# Fitting a minibinder to a Bacteroidales peptidase domain

A surface that mixes greasy side chains, exposed backbone and charged groups poses an awkward chemical problem. Covering the greasy parts is favorable, but each polar group buried along the way loses its water and needs a new partner. Our target, the Peptidase M15A C-terminal domain-containing protein from Bacteroidales, presents such a surface to a three-helix minibinder of 65 residues.

Target sequence: MEKDEKRLTEHFRMDEFVYSAMAVELGLNNALPSEVIPAIRNLMVRLLEPLRIYHRQPMYIMSGYRSEELNRLVGGAPSSQHMKGEAVDIYTVDRNRLLEDLVASRLNFDQAILYRTKGFIHLSLKKHGVNRKQILFKEEGV

Starting binder: MSREEKRRILREYRRELARYLARGGADDLMLEMIDLMRRVIALHAKYPEAGRIALNYIAEYLARR

Structure prediction before any mutation:
Amino acid sequence: MEKDEKRLTEHFRMDEFVYSAMAVELGLNNALPSEVIPAIRNLMVRLLEPLRIYHRQPMYIMSGYRSEELNRLVGGAPSSQHMKGEAVDIYTVDRNRLLEDLVASRLNFDQAILYRTKGFIHLSLKKHGVNRKQILFKEEGV
Amino acid sequence: MSREEKRRILREYRRELARYLARGGADDLMLEMIDLMRRVIALHAKYPEAGRIALNYIAEYLARR
């Protein structure tokens, strides 16, 4: 019944974006507010799927939507784009090439944050307002 | 950021990463994370739901540090 609602694009599903192991283990409410769905769709359709096609290698969603409570528990910033449905943390085998592909593709984005020791890339795209096209290099973070 | 600035930052990133890996040798934590991710990707290929759970668990519990 919900399978068609879960598919966002050819390579990515909504349930990959919304699932939280911490919410399940701790009994937290991480239900997806309907008002953030347009931002998630914008991120997946306008950035993540085109980048996946350009990159030609699997991209694995590690983290997506966070409720306010979940965001505090994982140590996220008070204004985290994860709470707005505008951000996703991605693993890929060749993260350096993924970042190069992001730049070469000329896709719009707000932030791309490379975590040097953890292999993850934080990618974001705002549905409204100006996207900063900001590239950051961090040792750790959420 | 301009296209030129993005290209410059990417070149600096590649150079900095290469220097980090060469100077410090293999970081024990980084090696453990690489091995863990390889195992999780193999799990994901065989059991996609379990792989998605494992990927998220790493992000929420292990990678915060």

All structures and binding effects here are predicted by computer, and none is measured in a lab. Each candidate makes a few swaps in the best design so far, and they carry forward only if it improves on that design.

## 1. E16D and E60Q

Q: Should E16D with E60Q be avoided?

A: Yes, predicted binding drops. Binder Glu60, in helix 3, hydrogen-bonds to target Ser20 and the backbone of Ala21 and Met22, while binder Glu16, in helix 1, has no stable contact. Neutral glutamine may suit those donors less well than a carboxylate, but the candidate has no reliable pose to confirm it.

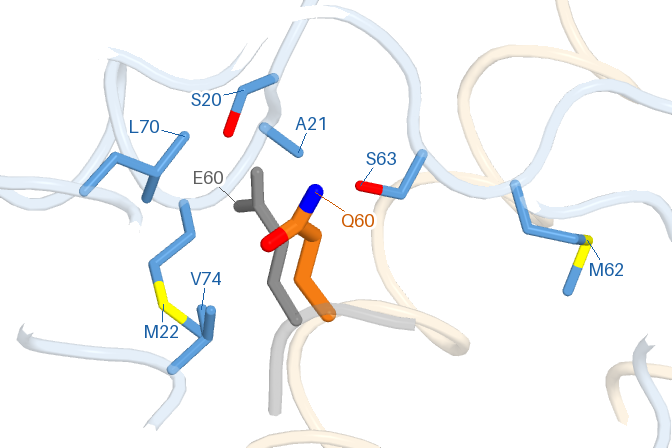
E60Q, with the old side chain gray and the new one orange, beside target Ser20, Ala21, Met22 and Val74 in blue. Only one of the repeated predictions is pictured each time, with dashes for its possible hydrogen bonds; the description keeps to bonds found in a majority of the models.

## 2. R38E, A59G and A63R

Q: Suppose R38E, A59G and A63R are introduced. Is binding predicted to drop?

A: Yes, it is, and the pose becomes uncertain. Binder Arg38, in helix 2, has no lasting partner. In helix 3, Ala59 rests on target Met62, and binder Ala63 sits against target Lys118 and Phe120. Arginine at 63 might crowd that spot or repel the lysine.

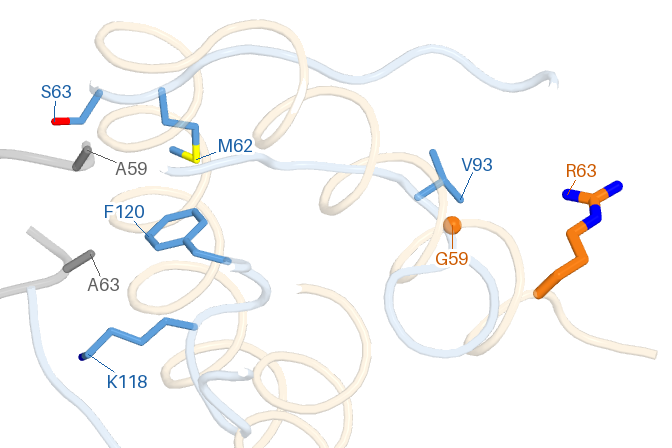
A63R and A59G overlaid on the earlier pose, near target Met62, Lys118 and Phe120.

## 3. I53L and E60P

Q: Is I53L with E60P a neutral change for binding?

A: No, it is predicted to be highly detrimental, and no convincing complex emerges. Binder Ile53 lies against target Tyr19, and leucine is a mild replacement. Proline is the likelier culprit, since it removes the hydrogen-bonding side chain of binder Glu60 and tends to break helices.

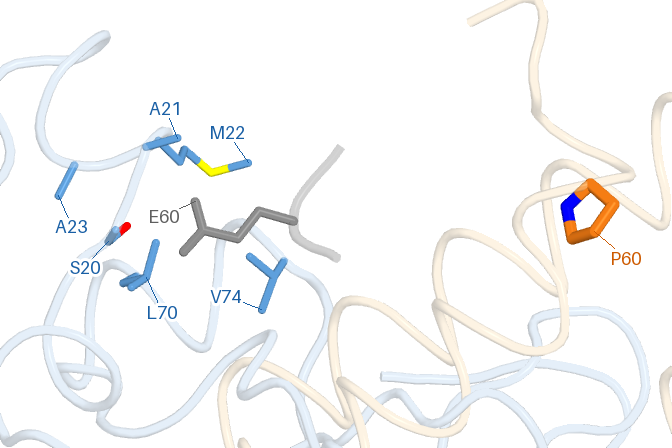
E60P overlaid on the earlier pose, beside target Ser20, Ala21 and Met22.

## 4. M1L, E16R and I53M

Q: Which way does binding move with M1L, E16R and I53M?

A: It stays about flat in the prediction, though the pose shifts. The binder's new Met53 meets target Tyr19 as isoleucine does. Position 1 loses a faint contact with target Lys133, and position 16 has no consistent partner with either charge. The starting design stays.

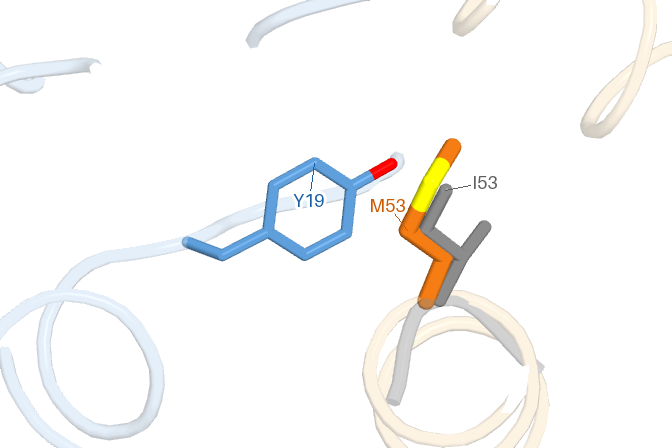
I53M next to target Tyr19.

## 5. Y13K and A59L

Q: Are Y13K and A59L likely to reinforce the interaction?

A: No, they are predicted to undermine it badly, leaving no dependable pose. Binder Tyr13, in helix 1, lies against target Phe137, and lysine gives up that aromatic pairing. Leucine may also be too large where binder Ala59 meets target Met62.

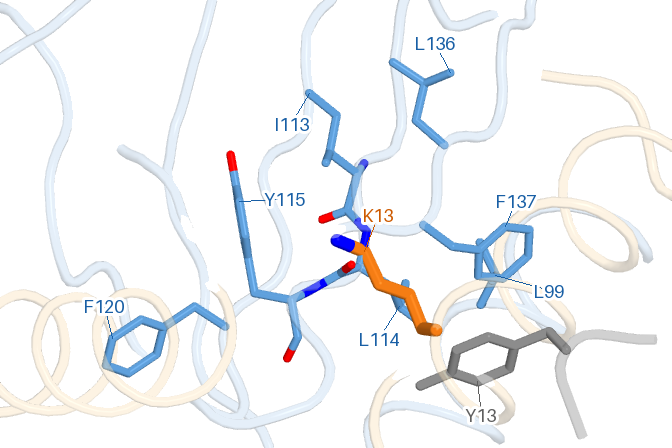
Y13K overlaid on the earlier pose, near target Leu99, Leu114 and Phe137.

## 6. K6L and N56Q

Q: Do K6L and N56Q impair binding?

A: Yes, predicted binding is severely impaired, and the binder cannot be placed with confidence. Its Lys6 only grazes target Val103, but its Asn56, in helix 3, hydrogen-bonds to the backbone of target Tyr19, Ala21 and Met62. Glutamine keeps the amide, yet its extra carbon probably pushes that group out of alignment.

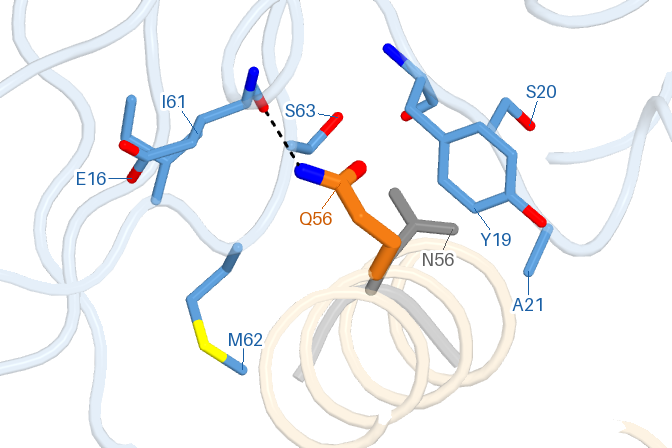
N56Q among target Tyr19, Ser20, Ala21 and Met62.

## 7. K6R and N56R

Q: Is K6R with N56R a combination to avoid?

A: Yes, modelled binding falls sharply and the pose is unresolved. K6R preserves the charge at a marginal contact, so suspicion falls on N56R. Asparagine both donates and accepts hydrogen bonds, whereas arginine's much longer side chain only donates.

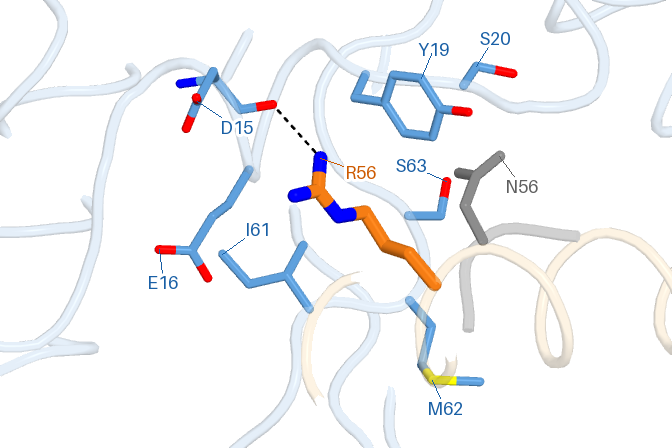
N56R near target Glu16, Tyr19, Ser20 and Met62.

## 8. E16F, R52H and E60K

Q: Assume E16F, R52H and E60K go in together. Is binding predicted to drop?

A: Yes, steeply, with no trustworthy pose. Binder Glu16 has no firm contact to lose, but binder Arg52 touches target Glu16, which the shorter histidine may not reach. E60K reverses the charge facing the target's Ser20 loop, and lysine's ammonium group cannot accept hydrogen bonds there.

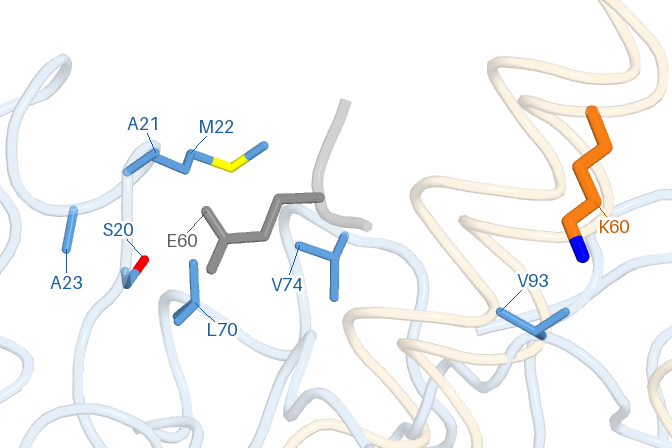
E60K overlaid on the earlier pose, with target Ser20, Ala21, Met22 and Val74.

## 9. K6Y and N56W

Q: Are K6Y and N56W neutral as far as binding goes?

A: No, the computed effect is very damaging, and the binder's placement is unclear. Tryptophan probably cannot fit where binder Asn56 meets the target backbone. Every swap at 56 so far comes with one at the peripheral position 6, however, so blaming 56 remains an inference.

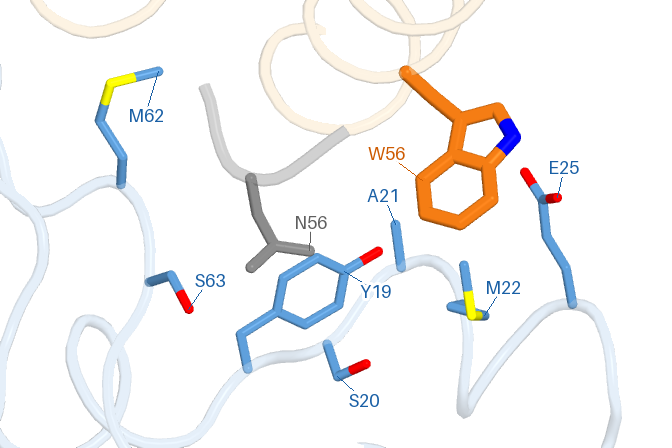
N56W overlaid on the earlier pose, against target Tyr19, Ala21 and Met62.

## 10. I9Q and E60K

Q: In which direction do I9Q and E60K move binding?

A: Far downward in the prediction, without a settled pose. Binder Ile9, in helix 1, only brushes target Ile135. E60K now fares badly in different company, which strengthens the case that the target's Ser20 loop prefers a carboxylate.

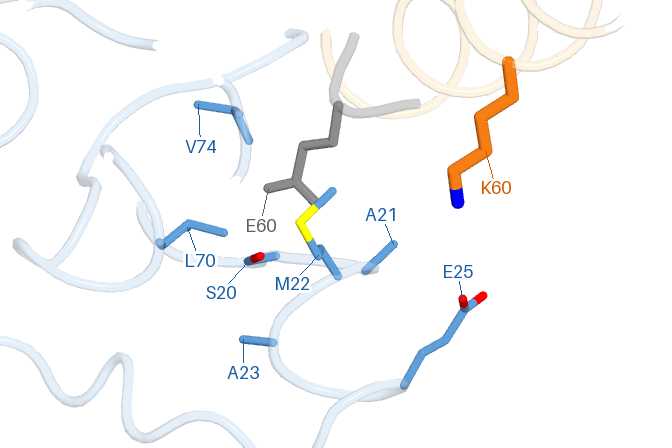
E60K overlaid on the earlier pose, near target Ser20, Met22 and Glu25.

## 11. M30Y and A63K

Q: Is the interaction likely to be reinforced by M30Y and A63K?

A: No, it is expected to weaken greatly, and the complex is poorly defined. Binder Met30, in helix 2, skims target Arg116 and Thr117, where a rigid ring may fit badly. A63K again puts a long, positive side chain near target Lys118. Either swap could be responsible.

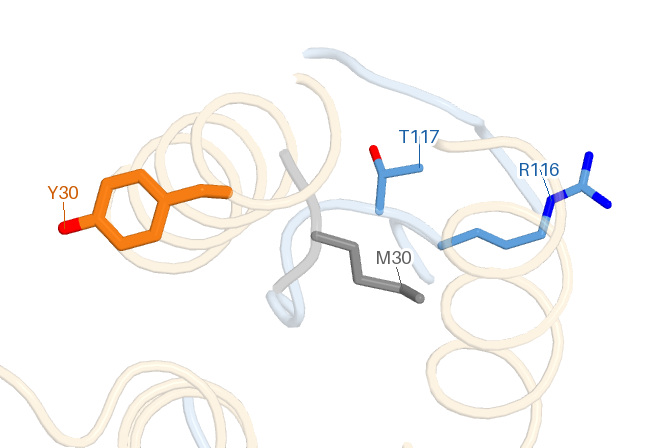
M30Y overlaid on the earlier pose, beside target Arg116 and Thr117.

## 12. M30A and A59G

Q: Does M30A with A59G impair binding?

A: No, it improves predicted binding, and this becomes the best design so far. Binder Ala30 nestles against target Thr117 and Lys118, in a loop that methionine only skims. Binder Gly59 loosens the contact with target Met62 and lightly touches Phe120.

Elsewhere, binder Met1 gains a backbone hydrogen bond with target Arg106, while binder Glu5 and Lys6 meet target Lys133 and Ala104, respectively. Smaller side chains may let the whole binder settle closer, though neither swap is tested alone.

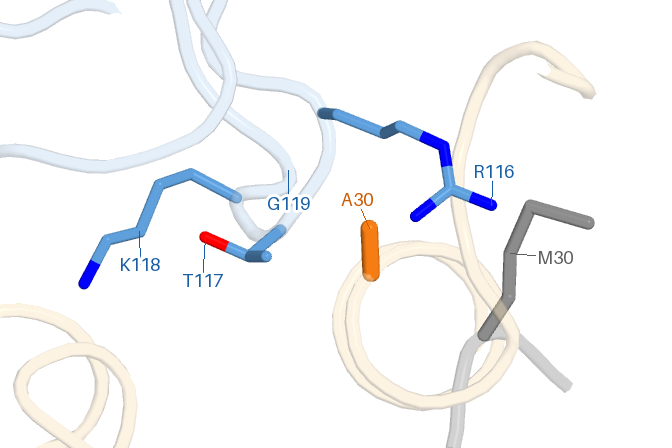
M30A beside target Arg116, Thr117, Lys118 and Gly119.

## 13. Y20D and M33T

Q: Should Y20D and M33T be avoided?

A: Yes, together they lower predicted binding. Binder Tyr20, in helix 1, lies against target Leu114, Arg116 and Phe137, and aspartate holds none of those contacts. Binder position 33 touches the target only lightly before and after. The pose shifts, breaking binder Met1's bond to target Arg106 and binder Glu5's salt bridge to target Lys133. Losing the ring plausibly unseats helix 1.

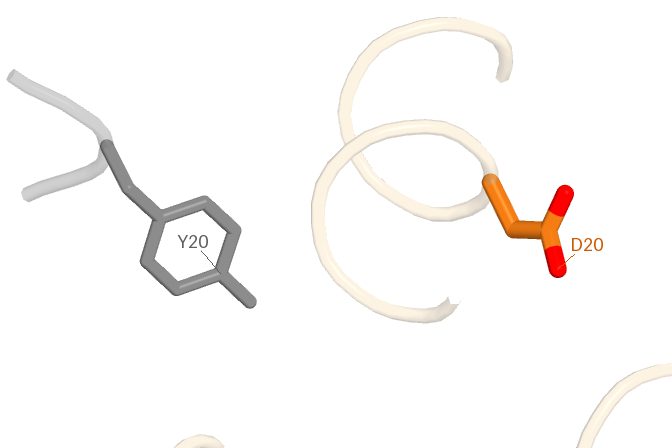
Y20D with the old binder overlaid on the new pose, where no target residue is near enough to draw.

## 14. L29E and M37A

Q: Suppose L29E and M37A are made. Is binding predicted to fall?

A: No, it is predicted to rise, and both helix 2 swaps carry forward. Binder position 29 grazes target Thr117 either way. Binder Ala37 keeps methionine's contact with target Tyr91 but gives up Met62 and Gly119. Binder Met33 now covers target Gly119, and binder Arg52 forms a salt bridge with target Glu16. Trimming bulk may again improve the fit nearby.

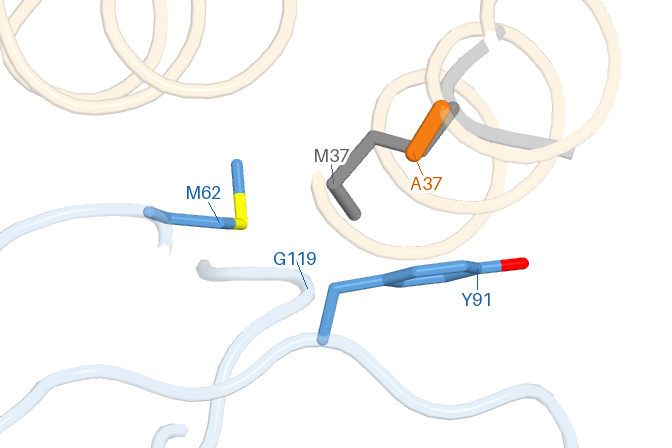
M37A with target Met62, Tyr91 and Gly119.

## 15. E5L and L55T

Q: Is E5L with L55T a neutral change?

A: No, it is strongly detrimental in the prediction, and no credible pose remains. Leucine cannot replace binder Glu5's salt bridge to target Lys133. Binder Leu55 leans on target Tyr60, and threonine is shorter, more polar and less comfortable in a helix. Both losses may matter.

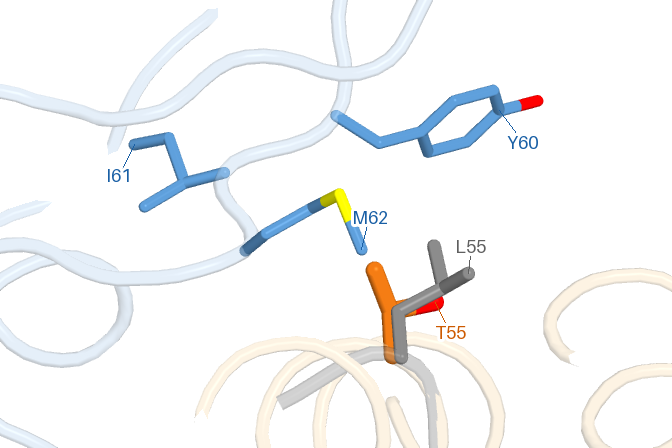
L55T beside target Tyr60, Ile61 and Met62.

## 16. I9V, R38E and H44Y

Q: Where does binding go with I9V, R38E and H44Y?

A: Upward in the prediction, giving a new best design so far. Binder Arg38 scarcely reaches target Tyr91, whereas Glu38 rests against it and forms a hydrogen bond, a natural pairing of carboxylate and phenol. Binder Val9 keeps target Val103 and trades Lys133 for the greasier Ile135. Position 44 has no regular contact either way.

Binder Met33 also gains target Phe120, and binder Ile34 gains target Tyr91. The new hydrogen bond is an appealing explanation, but the credit belongs to the set.

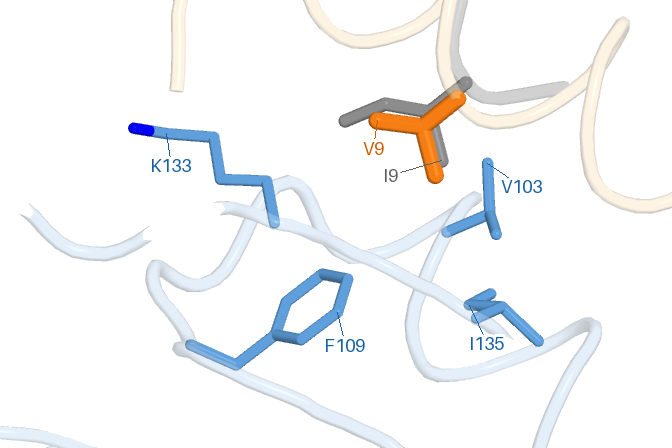
I9V among target Val103, Phe109, Lys133 and Ile135.

## 17. I53L and A63R

Q: Are I53L and A63R likely to strengthen the interaction?

A: No, it is predicted to become much weaker, with the pose in doubt. Leucine may alter how binder position 53 meets target Tyr19. The stronger suspect is arginine in place of binder Ala63, which sits on target Phe120 and hydrogen-bonds through its backbone to target Lys118. That also fits candidate 2, whose other swaps have since appeared in improved designs.

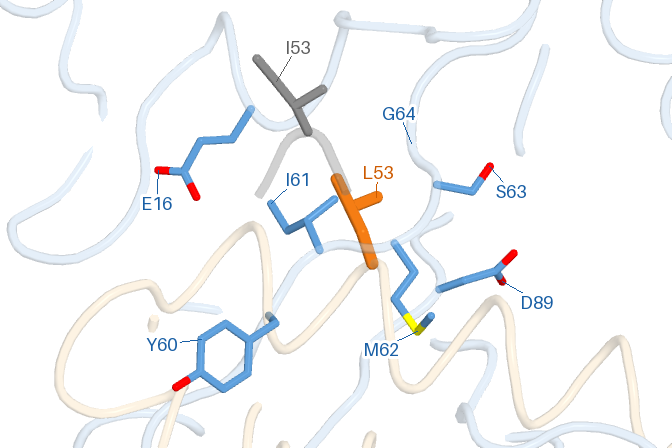
I53L overlaid on the earlier pose, with target Glu16, Tyr60 and Met62.

## 18. I34E and A63R

Q: Is binding impaired by I34E and A63R?

A: Yes, heavily, according to the prediction, which yields no clear pose. Binder Ile34 touches target Tyr91, Arg95 and Gly119. Glutamate could pair with that arginine in principle, but it sacrifices hydrophobic surface. With A63R present again, its own effect is unknown.

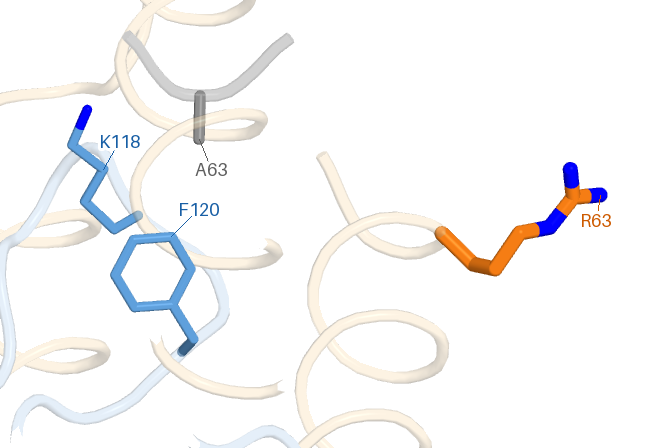
A63R overlaid on the earlier pose, beside target Lys118 and Phe120.

## 19. M1H and A37F

Q: Should M1H with A37F be avoided?

A: Yes, expected binding plunges and the pose is unreliable. Binder Met1 lies along target Arg106 and Lys133. Its hydrogen bonds use backbone atoms, which histidine also has, but its side-chain fit may suffer. Phenylalanine restores bulk where binder Ala37 meets target Tyr91, and may wedge the surfaces apart.

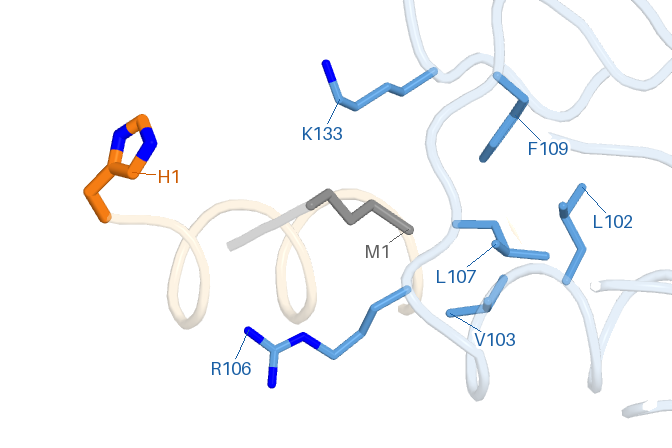
M1H overlaid on the earlier pose, near target Val103, Arg106 and Lys133.

## What this target wants

Candidate 16 is the best overall. It carries I9V, L29E, M30A, M37A, R38E, H44Y and A59G, has a confidently modelled interface, and is predicted to be far better than the start.

Final binder: MSREEKRRVLREYRRELARYLARGGADDEALEMIDLAERVIALYAKYPEAGRIALNYIGEYLARR

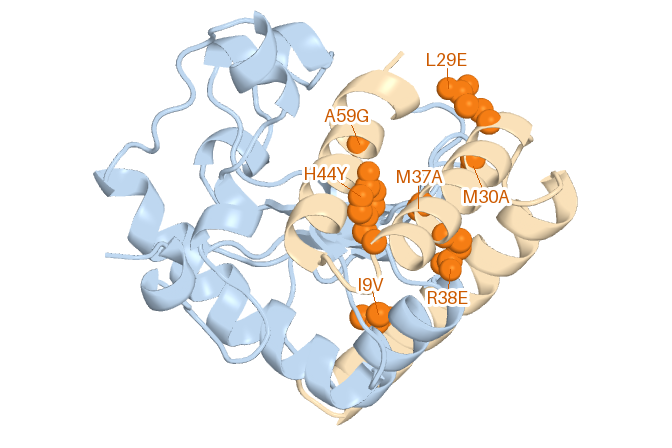
The final complex, with the target pale blue, the binder pale orange and side chains that differ from the start as orange spheres.

In binder helix 3, the predictions favor precise polar groups: Asn56's short amide against the target backbone, and Glu60's carboxylate at the target loop from Ser20 to Met22. Around them, hydrophobic residues at binder positions 53 and 55 cover target Tyr19 and Tyr60, and binder Arg52 pairs with target Glu16.

In helix 1, they favor the aromatic Tyr13 and Tyr20 around target Phe137, a compact hydrophobic residue at binder position 9, and an acid at 5 for target Lys133. In helix 2, the favored arrangement sets binder Ile34 and Glu38 against target Tyr91.

The predictions also favor small side chains at binder positions 30, 37, 59 and 63. They argue against bulk there, especially a long positive residue at 63, and against replacing binder Asn56 or Glu60 or trading the helix 1 tyrosines for charged residues. Because every candidate combines swaps, these preferences are inferences, but together they suggest keeping the well-placed hydrogen bonds and leaving room for the surfaces to close.